A phenylalanine in a loop of the target lay among side chains from both CDR2 and CDR3 of the starting nanobody. The target was RsmD, a 16S rRNA (guanine(966)-N(2))-methyltransferase from Bacteroidota.

Target sequence: MRIISGQFRGKKINAPSNLPVRPTTDFAKEALFNVLNNHYDFDEISILDLFSGIGSISLEFASRGSKRIVSVDQDAGCVKFLSEMIQSMNLGEVNSIVRNDVFQFLNRNSFGNFEVIFADPPFVFEQTDYDKIIQLVKENDWLKPEGELVLEHSSHIQFDEHPHLLQTRKYGNVHFSFFDFES

Starting nanobody: QVQLQESGGGLVQTGGSLRLSCKASGRTSGVKIMAWSRQAPGKQREFVASITLSFGDAYYSGSVKGRFTVSRDNAKETVYLQMNDLKPEDSAVYYCAALEAPVLYIDPDTYAYWGRGTQVTVSS

Modelled complex:
Amino acid sequence: MRIISGQFRGKKINAPSNLPVRPTTDFAKEALFNVLNNHYDFDEISILDLFSGIGSISLEFASRGSKRIVSVDQDAGCVKFLSEMIQSMNLGEVNSIVRNDVFQFLNRNSFGNFEVIFADPPFVFEQTDYDKIIQLVKENDWLKPEGELVLEHSSHIQFDEHPHLLQTRKYGNVHFSFFDFES
Amino acid sequence: QVQLQESGGGLVQTGGSLRLSCKASGRTSGVKIMAWSRQAPGKQREFVASITLSFGDAYYSGSVKGRFTVSRDNAKETVYLQMNDLKPEDSAVYYCAALEAPVLYIDPDTYAYWGRGTQVTVSS
């Protein structure tokens, strides 16, 4: 994996092989950020990265100029790796990490709101787990009124009838579904 | 390299309020997180709250959420813990801690710097 654009373009994210991470292709990540770039100036938005893993998404936002990024993951190895990356890249004023279960984290909002919330849950998660993420983000006011929640999922997860779905973008088996709670 | 000095502890009745302060001094430029922990007699030190110095983003243990508020004043190099609706189970020595890693919630054993602590006693 590598950082695609911005200050750290081309930097490789080389995690130890024993970390429990799911690789997102550089193609899918680039496609995601092209969609987001149509809606946002990256240096004007705050980011919440749920199930952040080794920080591929968090570090991409940081490289593109985002000034406030919160990464959430319960795995100690992933948190340690991302912490070391942030420190070596001198991003400690931009990107902070919370080591916690994402559902426990979302149940207690003391951070205020974010323009973009991204979640790439473990592949073993089922529809009800994704639905619970959406529910907690809405109920506990995690998303700004003009912000978007983005869920990365495979084709067996479906949101076609969801009242808050904006769109789904498909890149092979990698799908990104976008939600807002405008009302 | 970093010295932490707590103040503001004391005796208070159930339902009362206290405000703790922690002033950081020394080589503070590398500090990213400041935190509060507490230890009651015969118990292990437990996490209370933490705050990023860059954004003021705060994280709380479940036992204090809604009653305690952490804040910072970077110009004074000071963090505060406002404690409201105090209960006898909040009685403990409260410690200020600092961390150079950007991890907002982590095991207290990983904090690099600790203050001497300040006693909070809540009477019934």

Residues are numbered sequentially along each chain, without an antibody numbering scheme. The phenylalanine was Phe111, and the site also took in strand residues Arg68 and Asn95 to Asn100, the loop around Glu93, and a helix running past Val79 to Gln87. All structures and binding outcomes here were computed, and none was measured. Each design was compared with the parent sequence, meaning the best one up to that point.

## Design 1: position 101

Replacing alanine 101 with leucine in CDR3 left predicted affinity about the same. Alanine had only grazed the target's Ser83 and Gln87, whereas leucine rested against both. Nanobody Pro102 gained target Ser96 but let go of Gln87, and CDR1 and CDR2 lost some packing with target Glu93. The gains and losses may have cancelled, and alanine stayed.

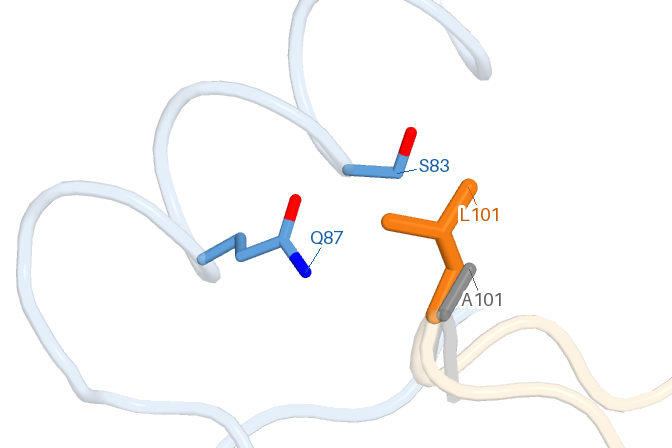
Alanine 101 to leucine beside Ser83 and Gln87, with the old side chain gray, the new one orange and target residues blue. Dashes in these pictures mark polar contacts in a single prediction; the text counts only contacts that most of the models share.

## Design 2: position 99

With leucine 99 changed to serine in CDR3, computed binding went up. Neither side chain made lasting contact with the target, although nanobody Pro102 now reached target Ser83. The effect was probably indirect, perhaps through how the loop settled. This became the parent sequence.

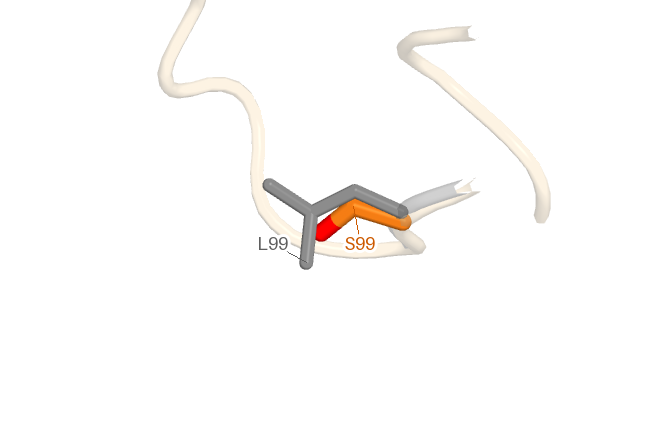
Leucine 99 to serine, with no target residue near enough to draw.

## Design 3: position 32

Lysine 32 to leucine, in CDR1, was favored by the calculation. Lysine had lain against the target's Gly92 and Glu93 and formed a salt bridge with the glutamate, while leucine kept only the Gly92 contact. That ion pair may have been worth little, since pairing charges at a surface often hardly repays the cost of removing their water. Leu32 was carried forward.

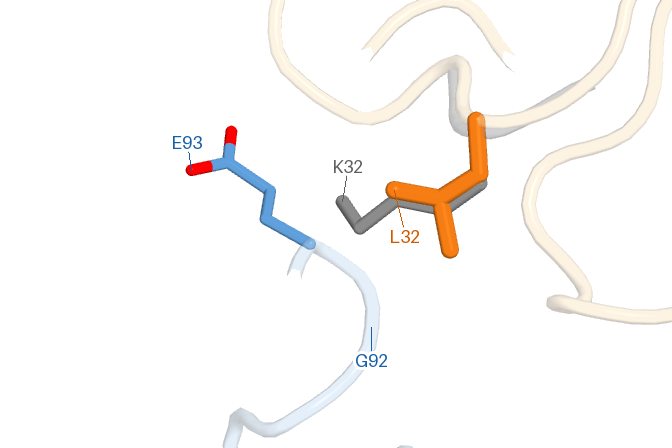
Lysine 32 to leucine next to target Gly92 and Glu93.

## Design 4: positions 32 and 102

Combining leucine 32 to tyrosine in CDR1 with proline 102 to threonine in CDR3 gave lower predicted affinity. Tyrosine added contact with target Glu93. Threonine kept the main-chain hydrogen bond to target Ile97, but traded proline's contacts with Ser83, Ile86 and Gln87 for Gly92 and a hydrogen bond to the Asn95 backbone. Leaving the helix may have been costly, though the two effects could not be separated. Neither replacement was kept.

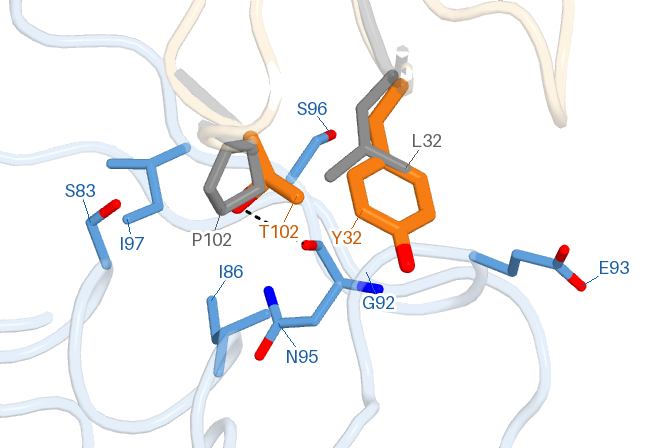
Leucine 32 to tyrosine and proline 102 to threonine, with target Ser83, Ile86, Gly92, Glu93 and Asn95 to Ile97.

## Design 5: position 57

Aspartate 57 to asparagine, in CDR2, sent computed binding sharply down. Both side chains lay against the target's Phe111, but only aspartate formed a salt bridge with Arg68. Because the two are nearly the same shape, the missing charge was the likely cause. Aspartate was retained.

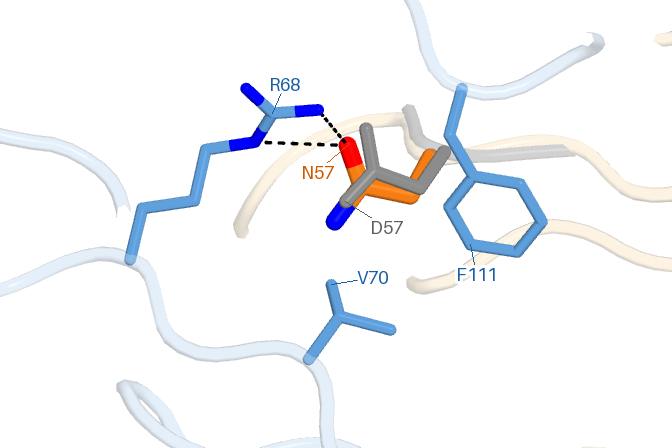
Aspartate 57 to asparagine near target Arg68, Val70 and Phe111.

## Design 6: position 104

The design changing leucine 104 to proline in CDR3 was expected to be a much weaker binder. Leucine had paired its backbone with target Ile97 and set its side chain against Val98 and Phe111. The variant could not be placed reliably on the target and was dropped. Proline lacks an amide hydrogen and restricts the main chain, so it plausibly disrupted the strand pairing.

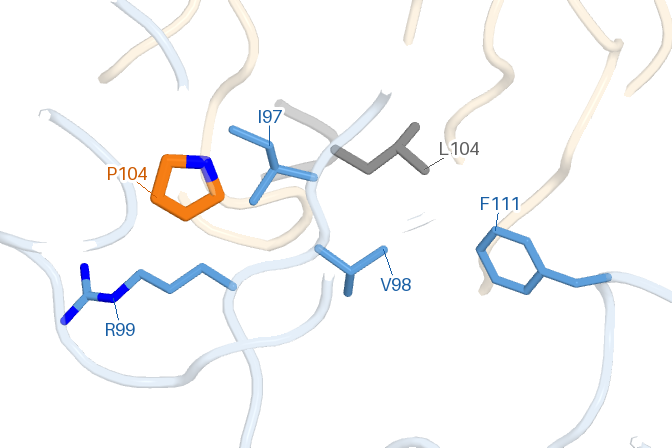
Leucine 104 to proline, laid onto the parent's pose, with target Ile97, Val98, Arg99 and Phe111.

## Design 7: position 102

Proline 102 to lysine was strongly disfavored by the calculation. Proline had sat against the target helix at Ser83, Ile86 and Gln87 while bonding through its backbone to Ile97. With lysine, the binding geometry was too uncertain to interpret. A compact, rigid ring presumably suited this spot better than a long, charged chain, and proline stayed.

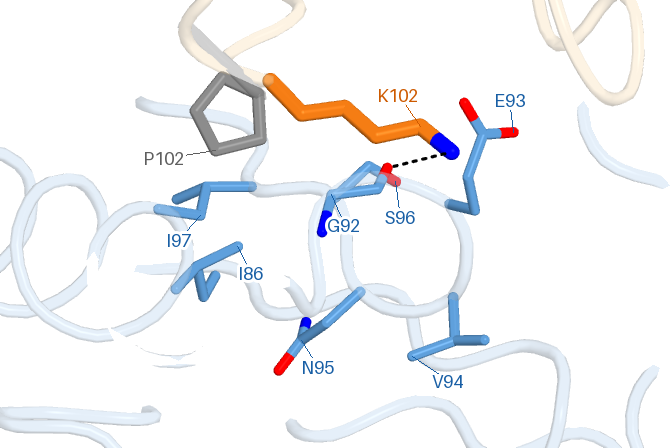
Proline 102 to lysine, with target Ile86 and the stretch from Gly92 to Ile97.

## Design 8: position 101

Computed binding was essentially unchanged by alanine 101 to tyrosine. The ring leaned on target Gln87, which alanine had only brushed, and the backbone of nanobody Glu100 gained a hydrogen bond to the same residue. As with leucine, extra contact with this polar part of the helix seemed to add little. The parent sequence stood.

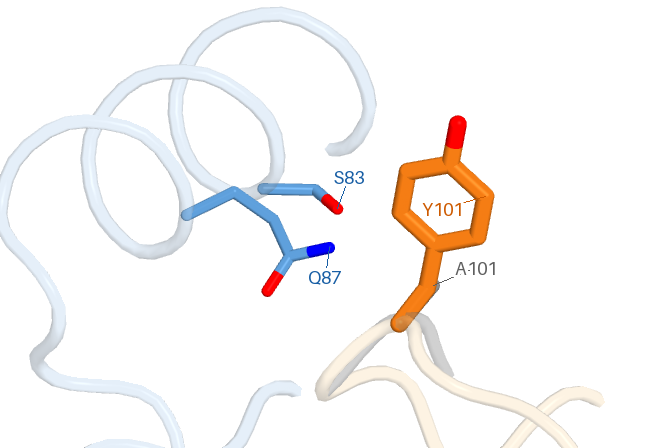
Alanine 101 to tyrosine beside target Ser83 and Gln87.

## Design 9: position 100

Glutamate 100 to leucine, in CDR3, made no appreciable difference to predicted affinity. Each residue just skimmed target Gln87, which suggested that the position lay too far toward the rim for the lost charge to matter much. The replacement was not adopted.

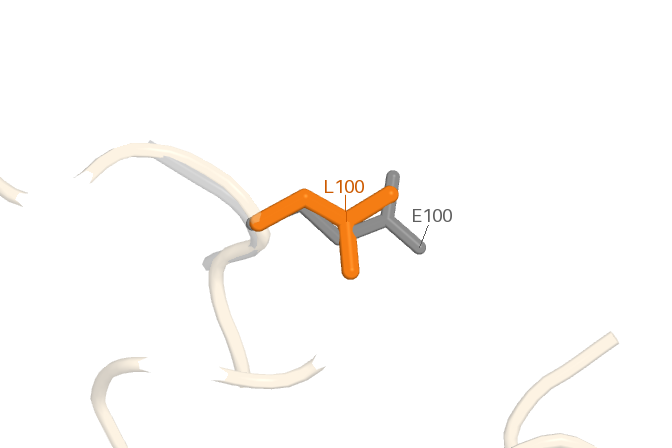
Glutamate 100 to leucine, with no target residue within drawing range.

## Design 10: positions 100 and 103

Predicted affinity was higher with glutamate 100 to arginine and valine 103 to isoleucine together in CDR3. Arginine remained marginal to target Gln87. Valine had touched target Val79 and Ile97, whereas isoleucine touched Val79 and Ser83.

Further along, the loop closed on target Arg99: nanobody Tyr105 paired backbones with it, Ile106 lay against it, and Asp107 hydrogen-bonded to it through the main chain. This longer pairing could explain the gain, but neither replacement was tried alone, so the credit belonged to the pair. Both entered the parent sequence.

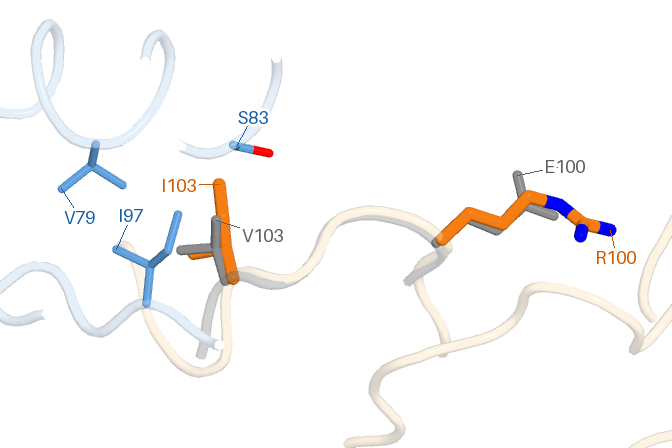
Valine 103 to isoleucine and glutamate 100 to arginine, with target Val79, Ser83 and Ile97.

## Design 11: position 105

Changing tyrosine 105 to aspartate in CDR3 brought computed binding down. Tyrosine had touched target Val98 and paired backbones with Arg99. Aspartate instead made a salt bridge to Arg99, the backbone bond shifted to nanobody Leu104, and Ile106 and Asp107 lost their hold on the arginine. The new ion pair apparently did not make up for that rearrangement, and tyrosine was kept.

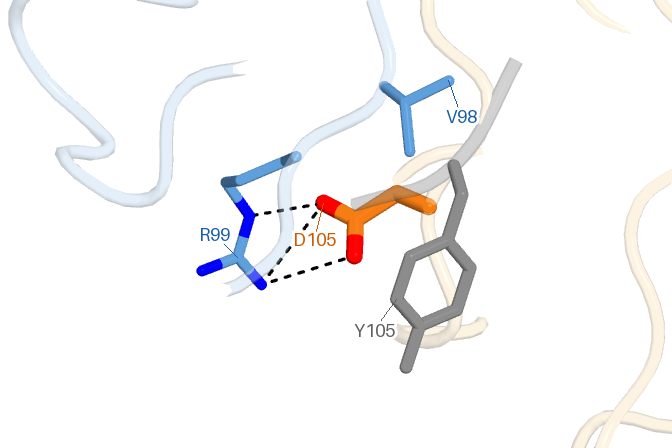
Tyrosine 105 to aspartate next to target Val98 and Arg99.

## Design 12: position 104

Leucine 104 to isoleucine was disfavored by the calculation. The residue kept its backbone bond to target Ile97 and its contacts with Val98 and Phe111, yet nanobody residues 105 to 107 came away from Arg99. Branching close to the backbone may have nudged the rest of the loop out of line. Leucine remained.

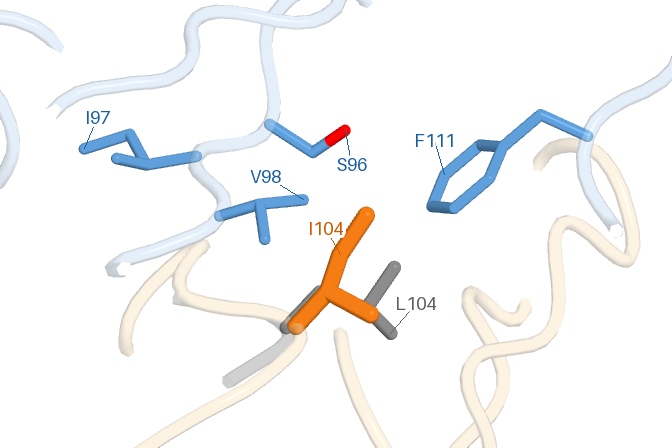
Leucine 104 to isoleucine among target Ser96, Ile97, Val98 and Phe111.

## Design 13: positions 32 and 57

Leucine 32 to phenylalanine, together with aspartate 57 to glutamate, gave much lower predicted affinity. Phenylalanine touched target Gly92 and Glu93, as leucine did in this parent, and glutamate preserved the Arg68 salt bridge and the Phe111 contact. However, nanobody Phe55, Tyr59 and Tyr60 lost target Lys67, Phe111 and Ser110, respectively. The longer acid may have displaced CDR2, although the aromatic ring could equally have contributed. Both were discarded.

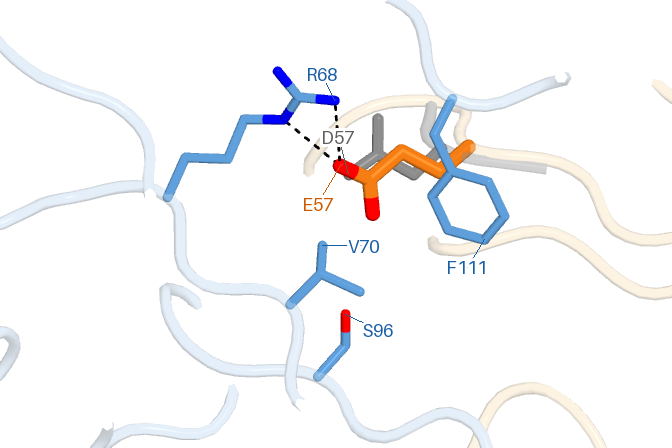
Aspartate 57 to glutamate, with target Arg68, Val70, Ser96 and Phe111.

## Design 14: position 54

With serine 54 to leucine in CDR2, the nanobody was expected to be a far weaker binder. Serine had hydrogen-bonded to the backbone of target Glu93, while leucine could only lie against that residue. The CDR3 contacts with target Arg99 also vanished, hinting that the added bulk or lost bond shifted the whole nanobody. Serine stayed.

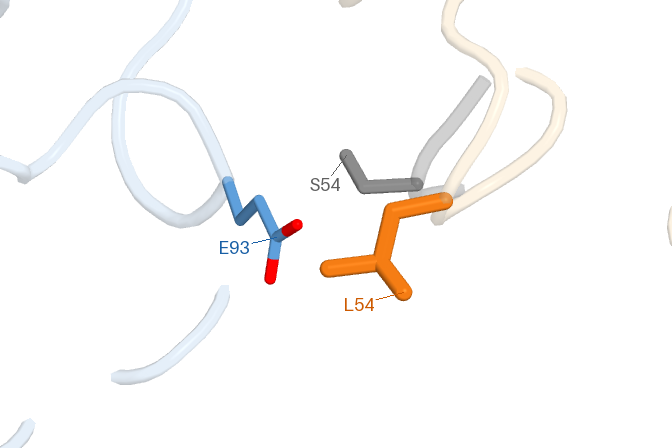
Serine 54 to leucine beside target Glu93.

## Design 15: position 58

Computed binding went down steeply for alanine 58 to histidine in CDR2. Histidine kept alanine's main-chain bond to target Ser110 and added both packing and a hydrogen bond to that serine's backbone. Those local contacts did not explain the result, but nanobody Ile106 and Asp107 lost target Arg99, so accommodating the ring may have strained the fit elsewhere. It was not kept.

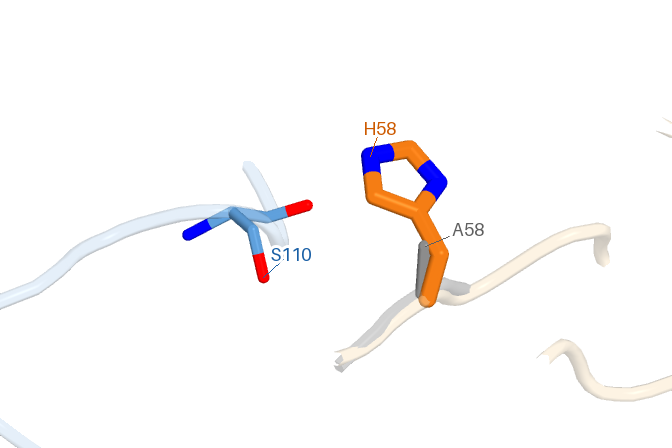
Alanine 58 to histidine beside target Ser110.

## The resulting nanobody

Design 10 was the best overall, carrying lysine 32 to leucine, leucine 99 to serine, glutamate 100 to arginine and valine 103 to isoleucine. Its predicted affinity was much higher than that of the starting nanobody, and its interface was modelled with confidence.

Final sequence: QVQLQESGGGLVQTGGSLRLSCKASGRTSGVLIMAWSRQAPGKQREFVASITLSFGDAYYSGSVKGRFTVSRDNAKETVYLQMNDLKPEDSAVYYCAASRAPILYIDPDTYAYWGRGTQVTVSS

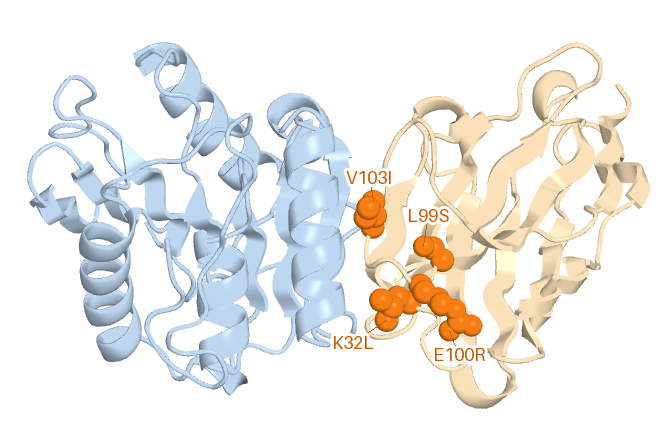
The final complex, with the target pale blue, the nanobody pale orange and the side chains that differ from the start as orange spheres.

## What the predictions favored

The predictions favored a CDR3 that paired its backbone with the target strand from Ile97 to Arg99. Along it they preferred compact Pro102 against the helix, Leu104 against Val98 and Phe111, and Tyr105 over an acid. Aliphatic Ile103, introduced together with Arg100, lay against Val79. Serine was preferred to leucine at nanobody position 99, while larger side chains at 101 gained nothing.

In CDR2, the calculation favored the short acid Asp57 opposite target Arg68, a small hydrogen-bonding Ser54 by Glu93, and a small Ala58 by Ser110. In CDR1, leucine was preferred to lysine beside Gly92, and aromatics there appeared only in disfavored pairs.

The predictions argued against neutralizing position 57, adding bulk at 54 or 58, putting lysine at 102, or placing proline or isoleucine at 104. Extra contacts and salt bridges did not reliably raise computed binding, and every design seen to loosen CDR3 from target Arg99 was disfavored.